We start with a 90-residue minibinder that rests two of its helices against its target, acylphosphatase. The structures and binding effects described here all come from computation, and none has been observed experimentally.

The target sequence: MPTARFIVSGRVQGVFYRASTHGQALALGVAGHARNRPDGSVEVLACGTAEALDALERWLHQGPSAARVETVSREDLPEQDLHGFHTG

The starting design: MTLKEEFAKEIREDFGNKREKGKALIKFFRGGLRRGNIELVRIAAELVVDEGISEEALLSMLEIARTELRNPRAERIVREAIKEFRRRNQ

Predicted structure:
């Protein structure tokens, strides 16, 4: 299935960004993970339909209400077969 | 892992003490309520109870639900959480 990595910068740690991303991924049928990076950004690996990845990307620019998203970068990856969505 | 369990994991990983956890959950409660997302409202209140944070945080949530945003369903959720918090701390 289509697969992308997003790097989200801004005030995105300590605002429930990862847990909120998990909720969106479940609603969209997207597998993958959301992880805090040491530099303060959040990495999101997402595997799903092209339409679901585009919808997730739009949401990632917004985030939960307490987040202040500055950038969302996207890197398309080779197709993968991932199951479930995880935070860590 | 359920959505609530994911929020519990993040509160444990990202916040160092109960005061910070309480402040974060109050903000999350208000945001969820403004967006009309009752599931997030419930998760926020229940995590205060589950993580043993404080009655003060629940009382702040109650004031938001009663006075600021005037949402009876959210008010009922918070009142139930207050009862459970008090029961656990007898």
């Amino acid at each position: 299935m289509p697969t992308a990595r997003f790097i989200v910068s801004g005030r995105v740690q300590g605002v429930f960004y990862r847990a909120s991303t998990h909720g969106q991924a479940l609603a969209l049928g997207v597998a993958g993970h959301a992880r805090n990076r040491p530099d303060g950004s959040v990495e999101v690996l997402a595997c799903g339909t092209a339409e679901a990845l585009d919808a997730l990307e739009r949401w990632l620019h917004q985030g939960p209400s307490a987040a202040r998203v500055e950038t969302v970068s996207r890197e398309d990856l080779p197709e993968q077969d991932l199951h479930g969505f995880h935070t860590g | 892992m359920t959505l609530k369990e994911e929020f519990a994991k993040e509160i444990r990983e990202d916040f160092g003490n109960k005061r910070e956890k309480g402040k974060a959950l109050i903000k999350f409660f208000r945001g969820g309520l403004r967006r009309g997302n009752i599931e997030l409202v419930r998760i926020a209140a229940e995590l205060v109870v589950d993580e043993g944070i404080s009655e003060e945080a629940l009382l702040s949530m109650l004031e938001i639900a009663r006075t600021e945003l005037r949402n009876p369903r959210a008010e009922r959720i918070v009142r139930e959480a207050i009862k459970e918090f008090r029961r656990r701390n007898q």

The binder's F7, I11, F15, A24, L25 and F28 gather around F16, a loop residue of the target. Helix 1 also brings the acidic E10, D14 and E13 to that loop and the target helix that follows it, while helix 2 reaches the target's P64 and S65 in another loop. Each trial edits the best design so far, which we call the parent sequence, and is judged against it.

Trial 1 is E6→Q + R35→V, and predicted binding is weaker. In the parent sequence, E6 lies against the target's H22 and hydrogen-bonds to its T87, while R35 rests on the target's P64 and S65. The variant cannot be placed reliably, and either edit could be responsible.

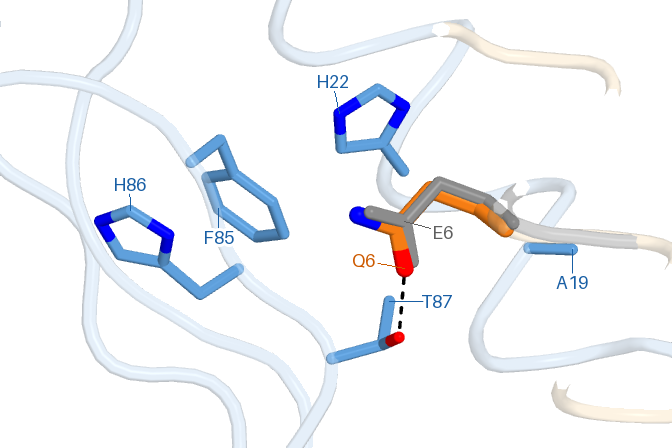
E6→Q near the target's H22 and T87, with the old side chain gray, the new one orange and target residues blue. Each close-up shows one of several predicted models, with close polar atoms joined by dashes; the text goes by what most predictions agree on, which may be fewer bonds.

Trial 2, T2→S + F7→L, underperforms in silico. T2 only grazes the target's H22, whereas F7 sits against the target's F16 and A19. Losing the aromatic ring seems the likelier cause, though we have no dependable structure to check.

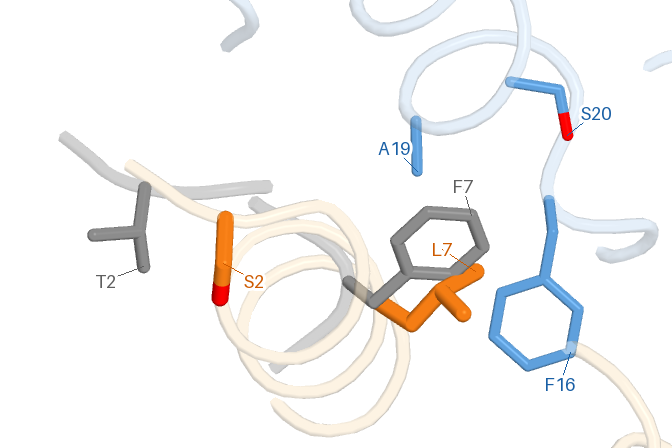
T2→S + F7→L, with the target's F16, A19 and S20.

With E13→S + G31→A in trial 3, predicted affinity falls. Serine cannot keep E13's salt bridge to the target's R18, and alanine adds bulk where G31 brushes the target's S65. Either might matter, and the variant's placement is uncertain.

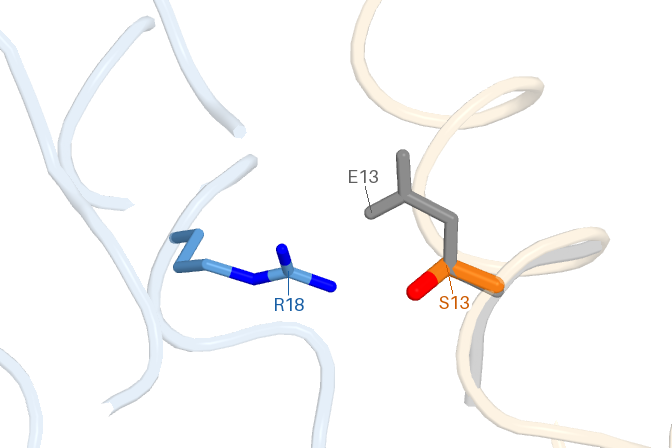
E13→S beside the target's R18.

Trial 4 makes one edit, E10→G, and predicted binding is far weaker. E10 hydrogen-bonds to the backbone of the target's F16, Y17, R18 and A19, where a helix begins. A helix's first turn exposes amide groups that suit a carboxylate well. Glycine offers them no side chain, which probably explains why no convincing complex emerges.

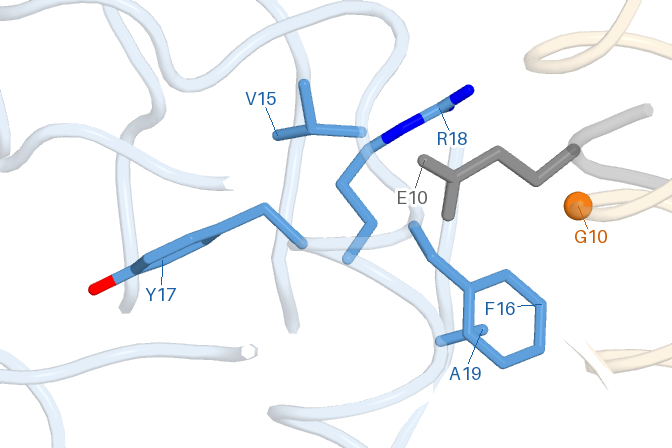
E10→G at the target's V15 through A19.

In trial 5, A24→G + G32→E, predicted affinity rises sharply. G32 has no steady partner, but E32 hydrogen-bonds to both the backbone and side chain of the target's S65. Nearby, the binder's K27 and R35 gain packing against the target's A66 and Q62, respectively. Position 24 gives up most of its contact with the target's F16, so the new polar anchor is the more plausible benefit, though it is not tested alone. Both edits carry forward.

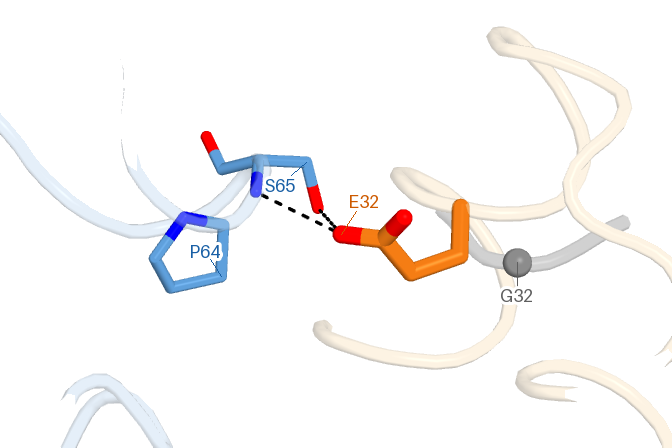
G32→E beside the target's P64 and S65.

Trial 6, D14→S + L25→G, underperforms the new parent sequence by a wide margin in silico. D14 touches the target's G14, pairs with its R18 and hydrogen-bonds to its N36, while L25 leans on the target's F16. Shortening both presumably sacrifices polar and hydrophobic contacts together, and the binding mode is left unresolved.

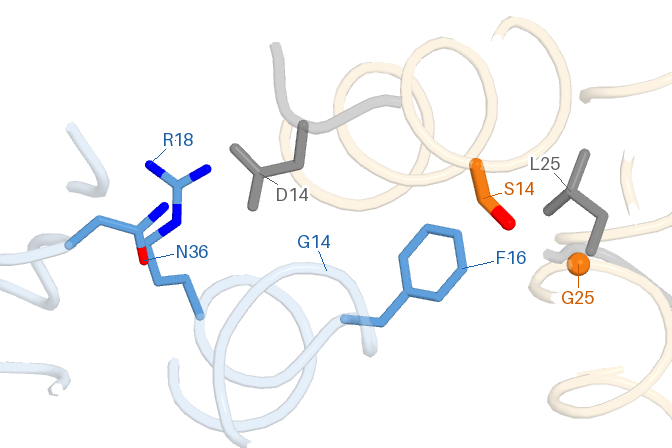
D14→S + L25→G laid onto the parent sequence's pose, with the target's G14, F16, R18 and N36.

For trial 7 we have K9→H + F28→Y, and predicted binding is much weaker. Histidine loses K9's hydrogen bond to the backbone of the target's T87. Tyrosine still meets the target's F16, but its hydroxyl may be costly in such nonpolar surroundings. We cannot separate the two effects.

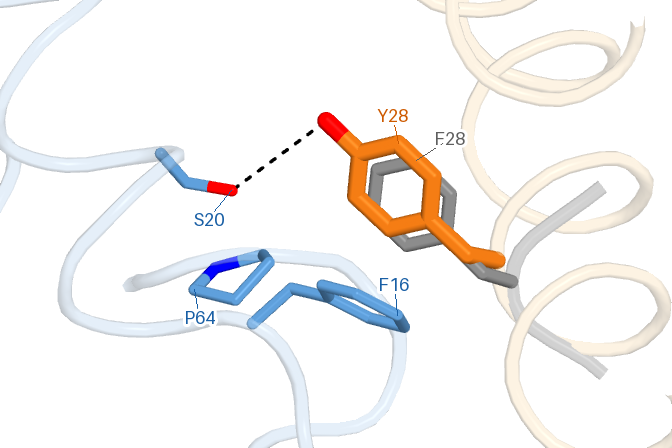
F28→Y among the target's F16, S20 and P64.

Trial 8 combines E10→Q + E13→K, and predicted affinity falls steeply. Of E10's bonds to the target backbone, glutamine keeps only the one to A19, and K13 loses the salt bridge to the target's R18. The binder's D14, F15 and L25 also shed contacts, suggesting that the site loosens without this negative charge.

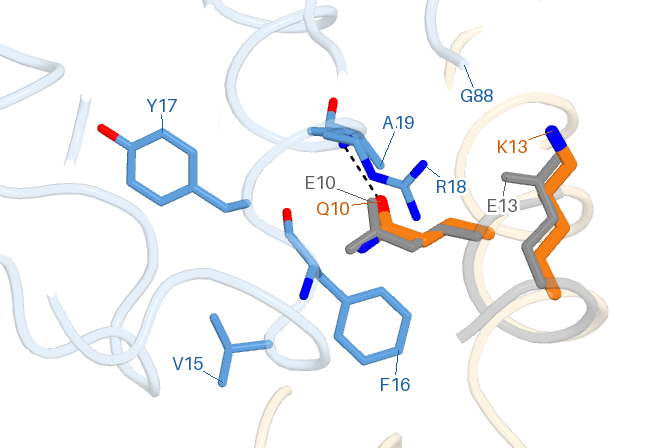
E10→Q + E13→K, with the target's V15 through A19 and G88.

Trial 9, E6→K + E32→K, underperforms heavily in silico. These charge reversals replace the glutamates that hydrogen-bond to the target's T87 and S65. Disturbing both helices at once may be the trouble, but no trustworthy pose shows where the lysines go.

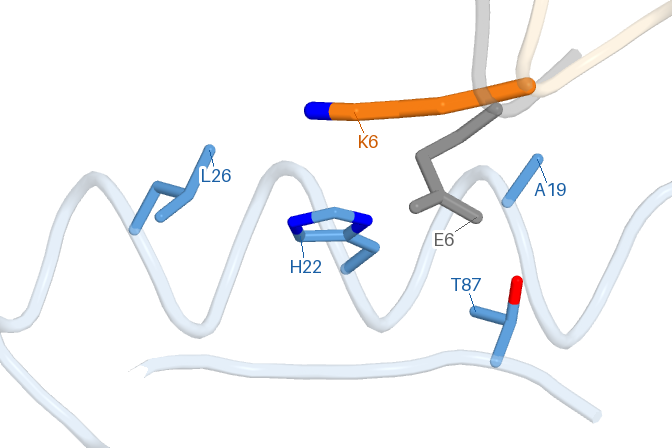
E6→K near the target's A19, H22 and T87.

In trial 10 the edit is E6→V, and predicted binding is stronger. Valine gives up the hydrogen bond to the target's T87, stays against its H22 and picks up its A19, which the binder's E10 now packs against too. A compact nonpolar group apparently suits this face of the target helix better than a carboxylate does. V6 joins the parent sequence.

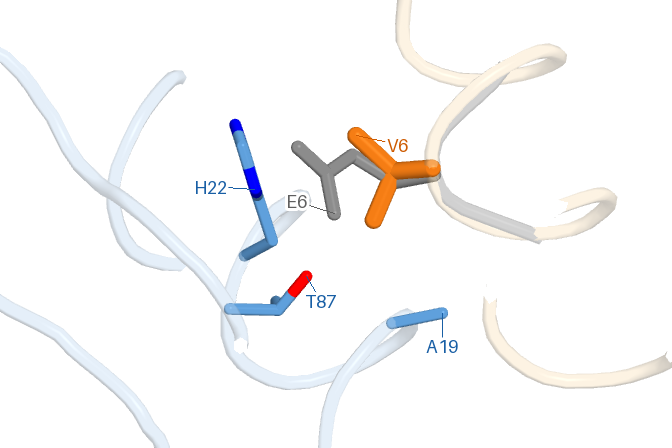
E6→V near the target's A19, H22 and T87.

With F7→Q + R35→H in trial 11, predicted affinity falls a long way. By now F7 covers the target's F16, A19 and S20, and R35 hydrogen-bonds to the backbone of the target's G63. Glutamine is probably too polar for the first role and histidine may be too short for the second, although the modelled complex is too uncertain to say.

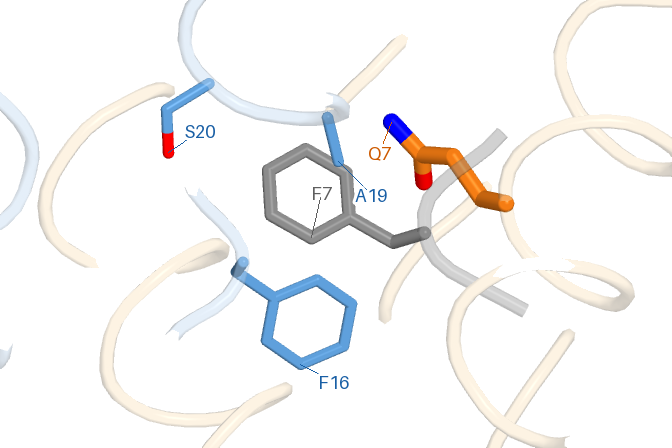
F7→Q facing the target's F16, A19 and S20.

Trial 12, I11→L + L25→V, outperforms the parent sequence in silico. Both new side chains still press on the target's F16, and L47 from binder helix 3 now joins them. D14 regains a hydrogen bond it makes in the starting design, to the backbone of the target's G14. A better-fitting pocket may outweigh the new proximity of two positive charges, the binder's K9 and the target's R18. Both edits are kept.

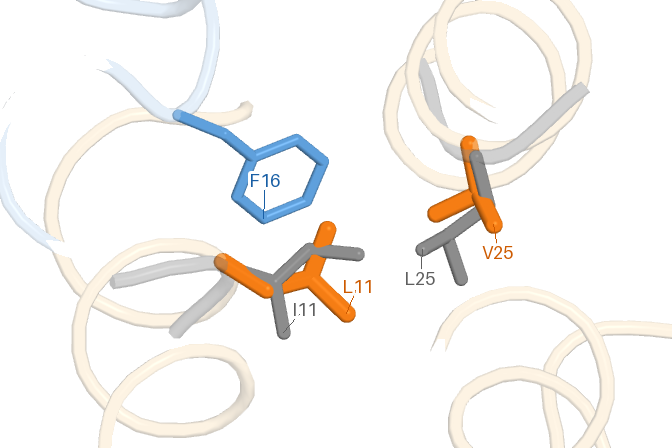
I11→L + L25→V around the target's F16.

Trial 13 is E32→Y, and predicted binding is far weaker. Tyrosine rests on the target's P64 and hydrogen-bonds to its S20, but the bonds to its S65 disappear, and the binder's L47 leaves the target's F16. The new contacts seem a poor exchange for those of glutamate.

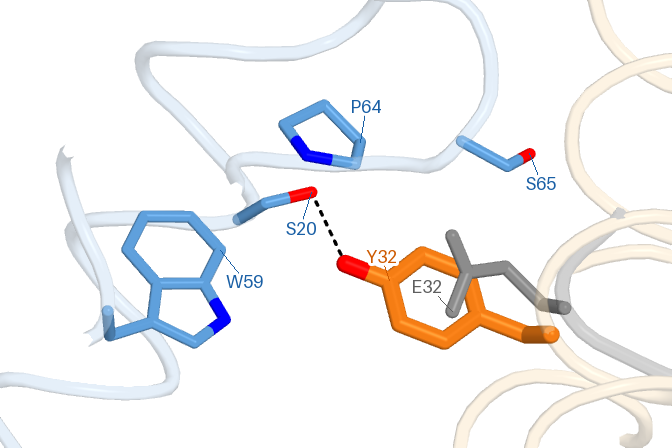
E32→Y among the target's S20, W59, P64 and S65.

Trial 14 takes E10→Q on its own, and predicted affinity falls sharply. Glutamine stays nearby and hydrogen-bonds to the target's R18, yet the backbone bonds are gone, as are D14's hydrogen bonds to the target's G14 and N36. Since glutamine and glutamate are almost the same size, this points to the carboxylate itself.

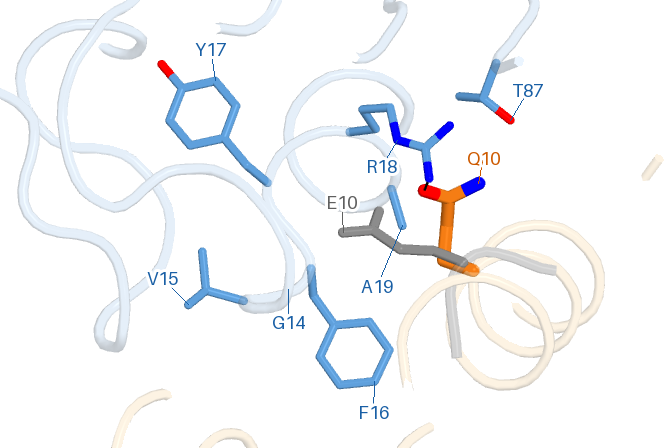
E10→Q at the target's G14 through A19.

In trial 15, L3→Y + V25→A underperforms in silico. L3 spans the target's H22 and G23, whereas tyrosine keeps only the latter, and alanine no longer reaches the target's F16. Lost packing at either position could account for the result.

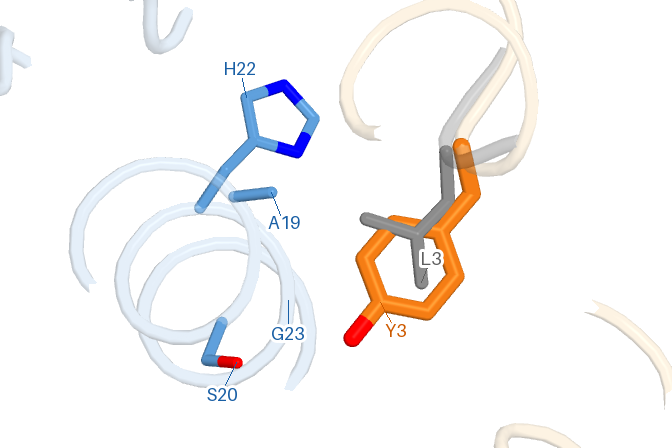
L3→Y alongside the target's A19, S20, H22 and G23.

Trial 16 pairs E32→W + L47→M, and predicted binding is much weaker. Methionine preserves the contact with the target's F16, while tryptophan trades the bonds to the target's S65 for packing on its P64. The resemblance to trial 13 makes position 32 the main suspect.

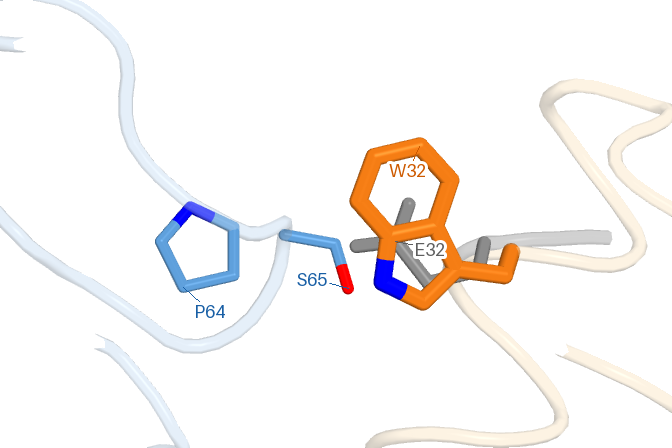
E32→W beside the target's P64 and S65.

With F7→L alone in trial 17, predicted affinity falls steeply. Leucine touches the target's F16 and A19 but misses its S20. The binder's L3 and V25 also lose packing, and E32 loses its bond to the side chain of the target's S65. The broad ring seems to help seat both binder helices.

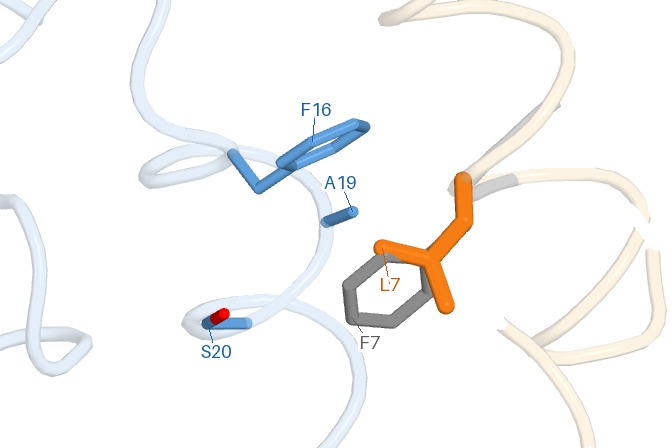
F7→L facing the target's F16, A19 and S20.

Trial 18, E13→D + G31→A, greatly underperforms in silico. Aspartate keeps the charge but is one carbon shorter, and the salt bridge to the target's R18 is lost. Alanine, like glycine, only skims the target's S65. Lost reach is a reasonable reading, but G31→A also appears in trial 3 and could carry a cost that the contacts do not reveal.

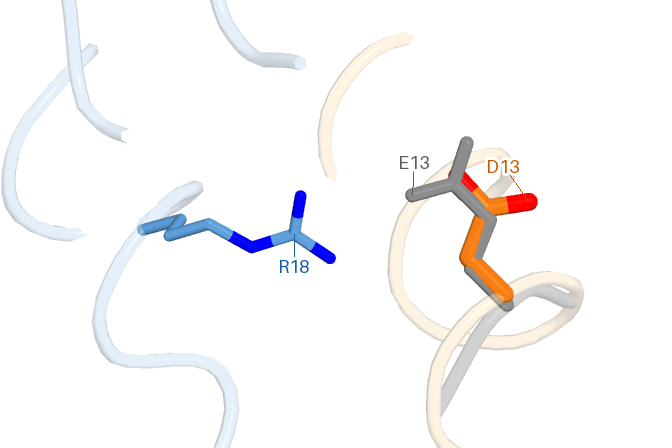
E13→D beside the target's R18.

The best design overall comes from trial 12 and carries E6→V + I11→L + A24→G + L25→V + G32→E. Its modelled interface is confident, and its predicted binding is far stronger than the starting design's.

Its sequence: MTLKEVFAKELREDFGNKREKGKGVIKFFRGELRRGNIELVRIAAELVVDEGISEEALLSMLEIARTELRNPRAERIVREAIKEFRRRNQ

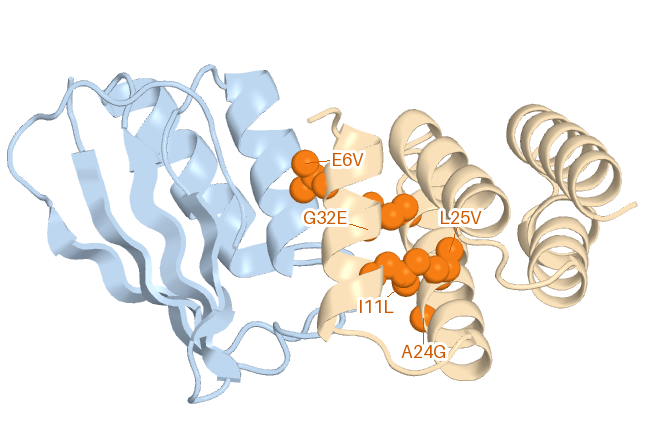
The whole final complex, with the target pale blue, the binder pale orange and side chains that differ from the start as orange spheres.

So what does this target want from a binder? The predictions favor a hydrophobic pocket around the target's F16, lined by the aromatic F7, F15 and F28 and the aliphatic L11, V25 and L47, with the clearest evidence for the ring at position 7. Beside it, they favor valine at binder position 6, which lies along the target helix together with L3.

They also favor well-placed acids: E10 to cap the start of that target helix, and E32 to hold the target's S65. E13 and D14, both paired with the target's R18, appear useful too, though that evidence comes from combined edits. The changes to avoid, as far as predicted binding goes, are removing the carboxylate at binder position 10, even for an amide, putting a large aromatic at 32, and shrinking F7 to leucine. More tentatively, avoid shortening or reversing the acid at 13, or cutting position 25 below the size of valine.